# Refining a minibinder against a Plasmopara halstedii WY-domain protein

The target is an RXLR effector WY-domain protein from Plasmopara halstedii, and the binder is a helical protein of 71 residues.

Target sequence: MLHKWEEFWAAYRARNPNSPIDPIELLNPYFDDFTLATYVMEEHDAKRLQDMLFQHWFDNGKSYDYLKVLYGDHESKSSIFEGVLKAYERFITTKSKAPRFFTQYIEPDKHVIFFEKLSQLNKNKPIHLLAQLTAIVRDESTISKILEAALGKG

Starting binder: MMSISEELKAALKALAEEQGGDFQDLLEKFEAAGDNQKAKTEVIKEAFSLILTHPARFERLFQEAEKREGQ

This is the structural model for those sequences.
Amino acid sequence: MLHKWEEFWAAYRARNPNSPIDPIELLNPYFDDFTLATYVMEEHDAKRLQDMLFQHWFDNGKSYDYLKVLYGDHESKSSIFEGVLKAYERFITTKSKAPRFFTQYIEPDKHVIFFEKLSQLNKNKPIHLLAQLTAIVRDESTISKILEAALGKG
Amino acid sequence: MMSISEELKAALKALAEEQGGDFQDLLEKFEAAGDNQKAKTEVIKEAFSLILTHPARFERLFQEAEKREGQ
Repeated sequence: MLHKWEEFWAAYRARNPNSPIDPIELLNPYFDDFTLATYVMEEHDAKRLQDMLFQHWFDNGKSYDYLKVLYGDHESKSSIFEGVLKAYERFITTKSKAPRFFTQYIEPDKHVIFFEKLSQLNKNKPIHLLAQLTAIVRDESTISKILEAALGKG
Repeated sequence: MMSISEELKAALKALAEEQGGDFQDLLEKFEAAGDNQKAKTEVIKEAFSLILTHPARFERLFQEAEKREGQ
């Protein structure tokens, strides 16, 4: 399925070389970022899709540390996702000298789950919770939105 | 399983024990807020602002938090 989508996208791009369309945004209604990431690691010939996904993450300010908190402890695919994170870290290194950067944007539907996963990682050392939140997200407005969503839910 | 509010309370309590009286004041405000989630949010934002604006005071805490990542 995704090979046929890649063929379609290549033909589209050849006909529309200056289009501002982000190909990952076309896929996201059908495949979330985690699904795309695991497909890319399991598929032997998915380098082009991998590059598109990583470029999308980089352009949208999704940091290594943010993605590790959000997806890194998945029940059945955590080791596959560790491979994704290593590949993404290498990708970031080719784009900048700072392979770790602060997350600049978090989708509203991820606010609660991100905070819950961060809290779980720090349950044995609660003093680290606010420091880790600060180390990943340094924007007070974004932190406020996360906290309001998380406290409102529970 | 601890609620999100109880996890934030535990974080403030640990900070108060290590860092001193201004986090004790924040912990007391957090407890006094009861079910007022907006008031609780404002307390945690104040704690965040304190950590962010005093980097030398919290340098060890950031270094310890960074060491946990990556495995």

The starting design rests three helices against the target. Binder helix 1 runs from target Phe115 to Ile127, helix 3 covers the stretch from Leu130 to Leu151, and helix 4 lies near His128 and Gln132. Every structure and binding outcome here is computed, not measured. Each mutant is made from the running best, initially the starting design, and compared with it.

## 1. F58Y + R68E

Both changes fall in binder helix 4. Phe58 has no steady target contact, while Arg68 hydrogen-bonds to the backbone of target Leu121.

This mutant is predicted to bind far worse, and its position on the target is uncertain. Glutamate cannot donate arginine's hydrogen bond, which may contribute, but the added tyrosine hydroxyl could also be responsible.

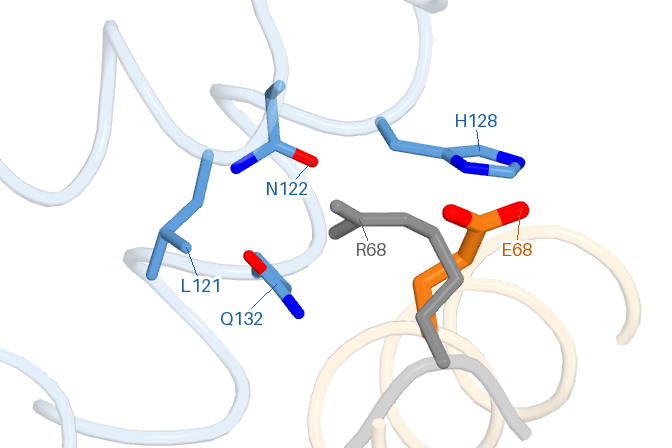
R68E near target Leu121, Asn122, His128 and Gln132, with the old side chain gray, the new one orange and the target blue. Each close-up shows one of several predicted models, with close polar atoms joined by dashes; the text counts only contacts that most of the models share.

## 2. K45I + R68K

Binder Lys45, in helix 3, packs against target Ser144, and Arg68 again supplies the bond to target Leu121.

The pair is a predicted loss for binding, with no reliable placement. Lysine keeps the charge at 68 but lacks arginine's reach, while isoleucine removes a polar group at 45. Either could matter.

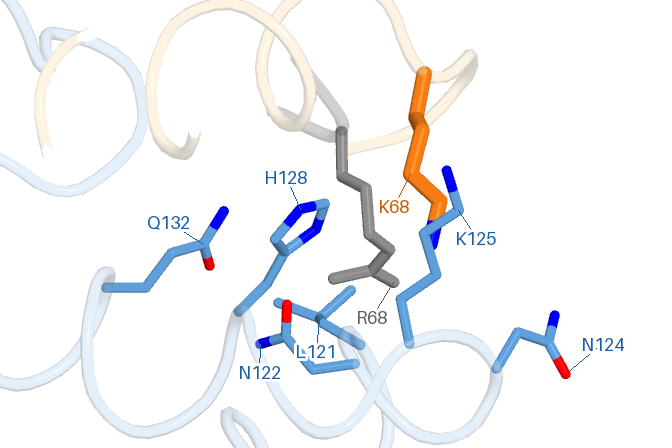
R68K near target Leu121, Asn122 and His128.

## 3. I51V + E64Y

Binder Ile51, in helix 3, touches target Leu130. Glu64, in helix 4, both packs against and hydrogen-bonds to target His128.

The computed result is a steep decline, and the complex is too uncertain to read contacts from. Valine shortens a hydrophobic contact and tyrosine removes a carboxylate suited to histidine, so both are plausible causes.

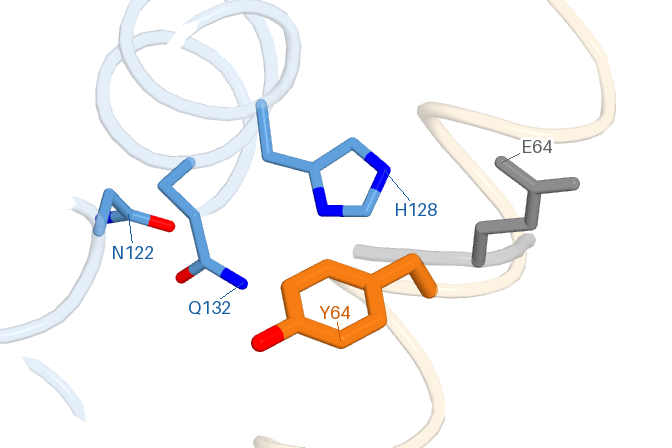
E64Y near target Asn122, His128 and Gln132.

## 4. A14G + L52M

Binder Ala14, in helix 1, meets target Ile127, and Leu52, in helix 3, lies against target Thr134 and Arg138.

These changes are expected to weaken the complex, and no dependable arrangement emerges. Glycine tends to destabilize helices and methionine is more flexible than leucine, so the binding surface may be less well organized.

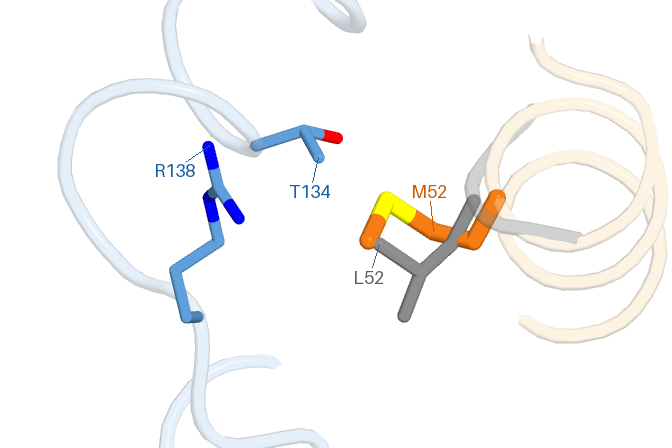
L52M beside target Thr134 and Arg138.

## 5. I4M + T41F

Binder Ile4, near the start of helix 1, contacts target Phe115 and Ala150. Thr41, in helix 3, rests on target Glu148.

Predicted affinity falls below the running best, and the docking is unresolved. A longer chain at 4 or a bulky ring at 41 might crowd this end of the interface.

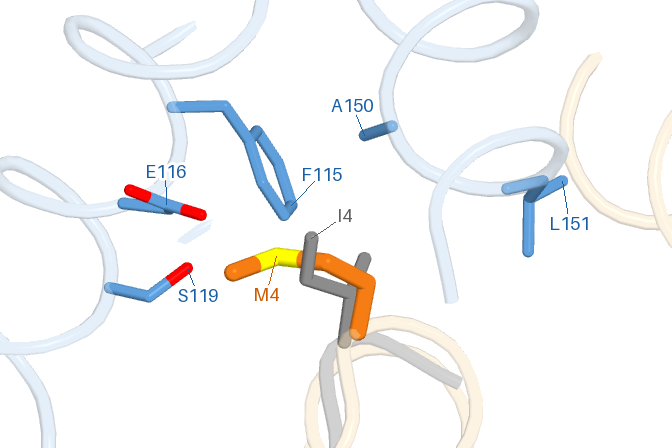
I4M near target Phe115, Ala150 and Leu151.

## 6. I51H + A65Y

Binder Ile51 packs on target Leu130. Ala65, in helix 4, sits against target Gln132 and hydrogen-bonds to it through the backbone.

The outcome for target engagement is a large predicted loss, without a trustworthy binding geometry. Histidine may be too polar beside the leucine, or tyrosine too large for alanine's space.

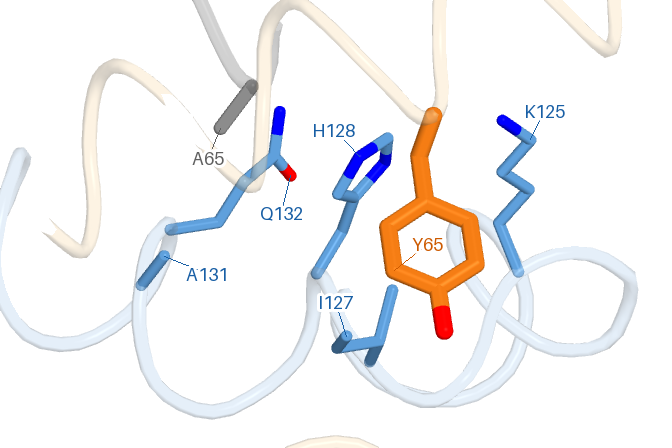
A65Y, laid onto the earlier design's pose, near target His128, Ala131 and Gln132.

## 7. T41I + G70D

Binder Thr41 touches only target Glu148, and Gly70, at the end of helix 4, has no consistent partner.

This mutant is predicted to bind better and becomes the running best. Ile41 keeps the Glu148 contact and adds target Leu147 and Leu151, whereas Asp70 makes no steady contact. Isoleucine probably suits these leucines by replacing a hydroxyl with hydrocarbon while staying more compact than phenylalanine. The two changes are not tested separately, however.

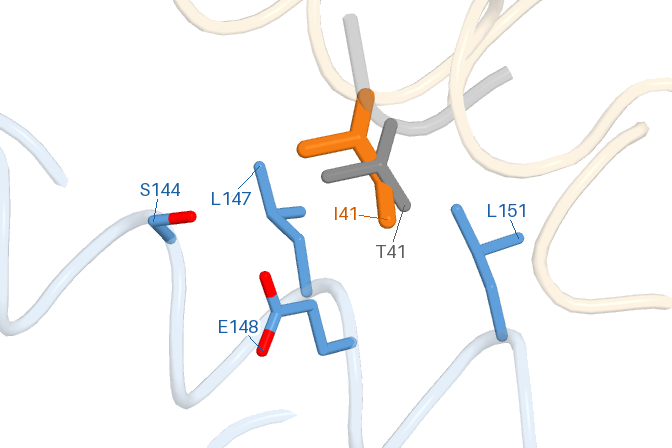
T41I among target Leu147, Glu148 and Leu151.

## 8. L8I + A11I

In binder helix 1, Leu8 spans target Phe115, Leu147 and Leu151, while Ala11 meets target Leu129.

The changes amount to a modelled loss for binding. Ile8 retains only Leu151, and Ile11 spreads onto target Pro126 and Leu130. Binder Ile41 also loses both its leucine contacts. Extra bulk at 11, or earlier branching at 8, may shift the helices off the hydrophobic patch.

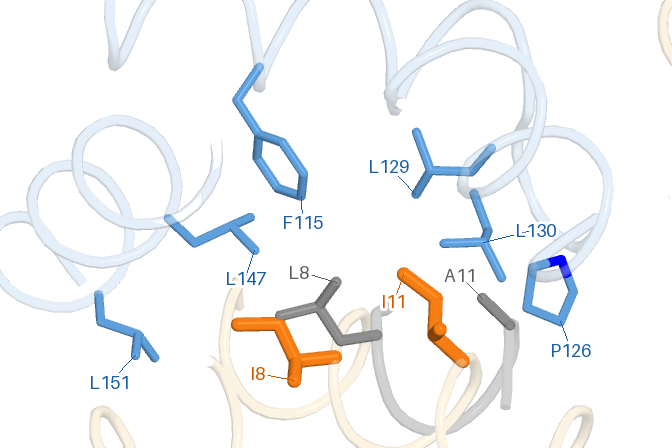
L8I + A11I near target Phe115, Leu129, Leu130 and Leu151.

## 9. I4P + F62Q

Binder Ile4 now touches target Phe115, Ala150 and Leu151. Phe62, in helix 4, covers target Ala131, Thr134 and Ala135.

The computed outcome is an improvement, and both changes are carried forward. Pro4 keeps Phe115 and Ala150, and proline is often tolerated in a helix's first turn. Gln62 stays against Ala131 and hydrogen-bonds to Thr134. That polar pairing may help, though its share is unknown.

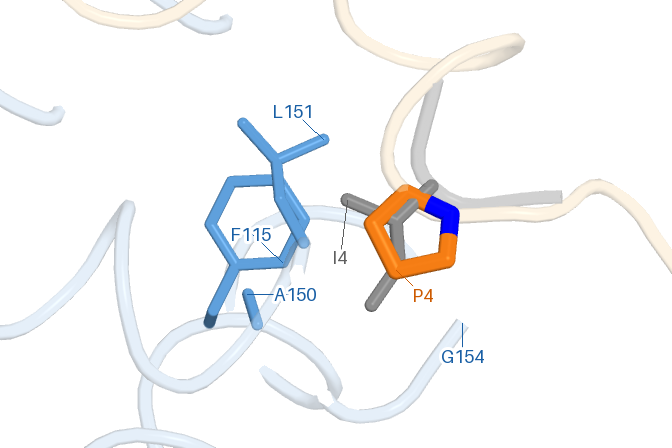
I4P near target Phe115, Ala150 and Leu151.

## 10. I41V + F58Y

Binder Ile41 contacts target Leu147, Glu148 and Leu151, while Phe58 still has no steady partner on the target.

The pair is expected to weaken the complex greatly. Val41 no longer reaches Leu151, Tyr58 only grazes target Thr134, Ala135 and Arg138, and binder Lys45 loses a salt bridge to target Glu140. Shorter reach at 41 may hurt, but both mutants containing F58Y fare very poorly, so the tyrosine is also suspect.

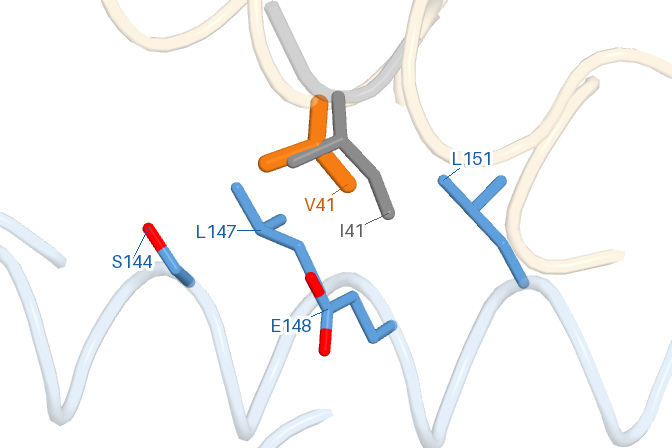
I41V near target Leu147, Glu148 and Leu151.

## 11. L12V + Q71E

Binder Leu12, in helix 1, only brushes target Leu130, and the terminal Gln71 has no regular contact.

Predicted affinity is diminished versus the running best. Val12 still brushes Leu130 and Glu71 stays free, so the contacts do not explain the result. Valine's lower helix propensity is one possibility.

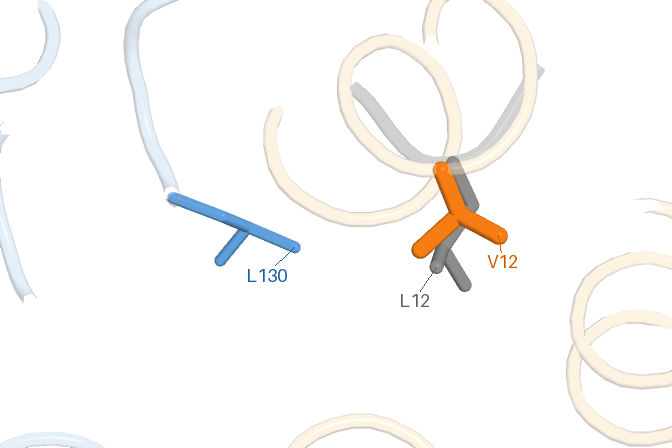
L12V near target Leu130.

## 12. A11I + E64H

Binder Ala11 sits against target Leu129, and Glu64 hydrogen-bonds to target His128.

Modelled engagement of the target drops sharply. His64 packs on target Ile127 and His128 but loses the hydrogen bond. Ile11 again adds Pro126 and Leu130, while binder Pro4 and Leu8 leave target Phe115. Both A11I mutants lose that Leu8 contact, suggesting that bulk displaces helix 1. Both replacements of Glu64 also accompany large losses, so neither change can take sole blame.

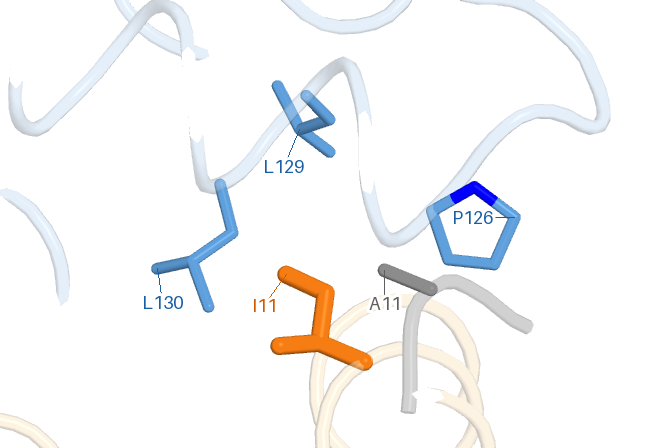
A11I among target Pro126, Leu129 and Leu130.

## 13. P4V + F48H

Binder Pro4 contacts target Phe115 and Ala150. Phe48, in helix 3, lies against target Thr134, Arg138, Glu140 and Ile143.

This mutant is predicted to bind better and becomes the running best. Val4 adds target Leu151. His48 gives up Glu140 but hydrogen-bonds to the backbone of Val137, in a target loop. A polar ring plausibly suits this partly charged site, although valine's packing may contribute too.

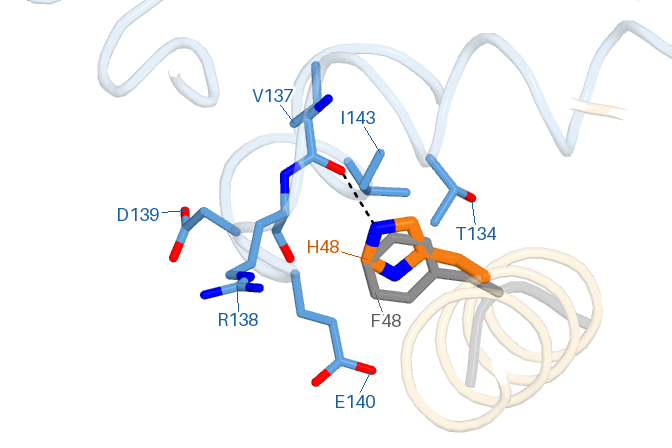
F48H near target Thr134, Val137, Arg138 and Ile143.

## 14. E18L + E69A

Binder Glu18, in helix 1, touches target Ile127. Glu69, in helix 4, now packs on target Lys68 and Leu121 and hydrogen-bonds to Gln132.

The pair is a predicted loss for binding. Leu18 keeps Ile127, but Ala69 has no steady contact, and binder Leu15 and Leu61 lose hydrophobic partners. Removing the glutamate at 69 may loosen the end of helix 4, though the effect of Leu18 cannot be separated.

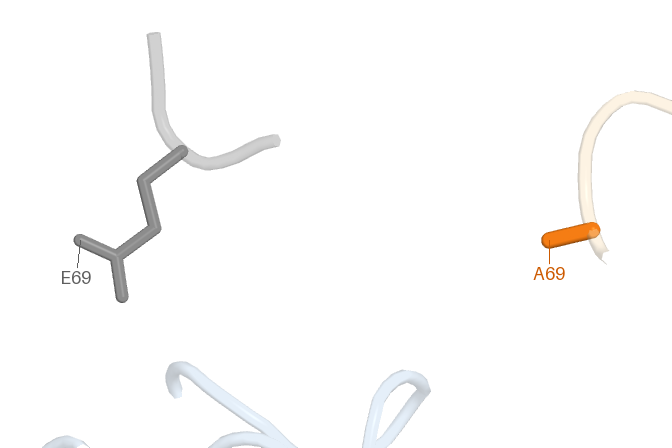
E69A, with the old binder laid onto the new pose and no target residue close enough to draw.

## 15. Q37S + K45Q

In binder helix 3, Gln37 rests on target Leu151, while Lys45 packs on target Glu140 and hydrogen-bonds to Ser144.

Computed binding is essentially unchanged, and the running best stands. Ser37 scarcely reaches Leu151, and Gln45 bonds to the backbone of Glu140. Binder His48 also gains a hydrogen bond to Glu140, so the new polar contacts may offset those lost.

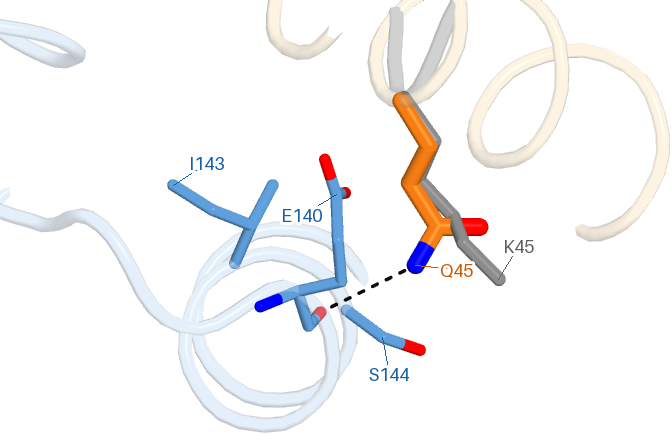
K45Q near target Glu140, Ile143 and Ser144.

## 16. K45R + D70Y

Binder Lys45 meets target Glu140 and Ser144, and binder Asp70 now forms a salt bridge with target Lys68.

These changes are expected to leave the complex about as strong, and neither is kept. Arg45 forms a salt bridge with Glu140 and retains the Ser144 bond. Tyr70 trades its predecessor's salt bridge for packing on target Lys68 and Leu121, while binder Glu69 loses its bond to Gln132. The gains and losses may cancel.

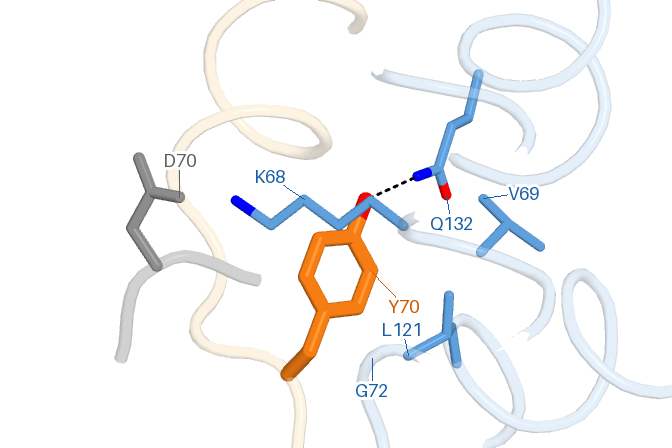
D70Y, with the old binder laid onto the new pose, near target Lys68, Leu121 and Gln132.

## The resulting design

The best design overall is mutant 13, which differs from the start by I4V + T41I + F48H + F62Q + G70D. It is predicted to bind far better than the starting design, and its interface is modelled with confidence.

Final binder: MMSVSEELKAALKALAEEQGGDFQDLLEKFEAAGDNQKAKIEVIKEAHSLILTHPARFERLQQEAEKREDQ

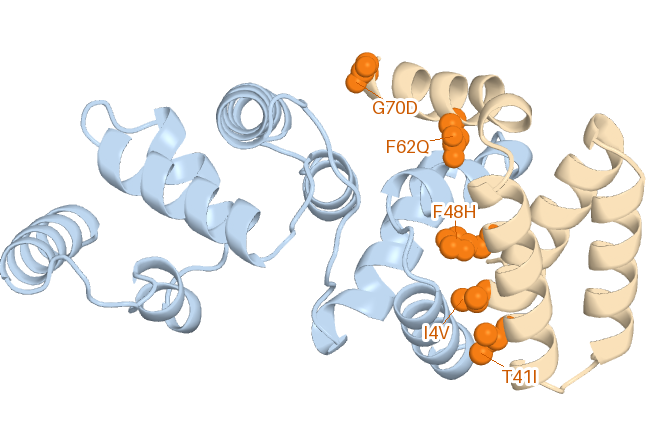
The whole final complex, with the target pale blue, the binder pale orange and side chains that differ from the start as orange spheres.

## What this target wants

Because every mutant carries two changes, preferences at single positions remain inferences. The predictions favor compact hydrophobic side chains, binder Val4, Leu8 and Ile41, on the patch formed by target Phe115, Leu147 and Leu151. Along target Ile127, Leu129 and Leu130, they favor keeping binder Ala11 and Ala14 small and Ile51 aliphatic.

Elsewhere they favor hydrogen-bonding groups: binder His48 at the target Val137 backbone, Gln62 near Ala131 and Thr134, Glu64 at His128, Arg68 at Leu121 and Glu69 at Gln132. Binder position 45 appears to accept lysine, arginine or glutamine.

The predictions argue most consistently against isoleucine at binder position 11, tyrosine at 58, and replacing Ile51, Glu64 or Arg68. Large rings at 41 and 65 are also doubtful, each on the evidence of one mutant.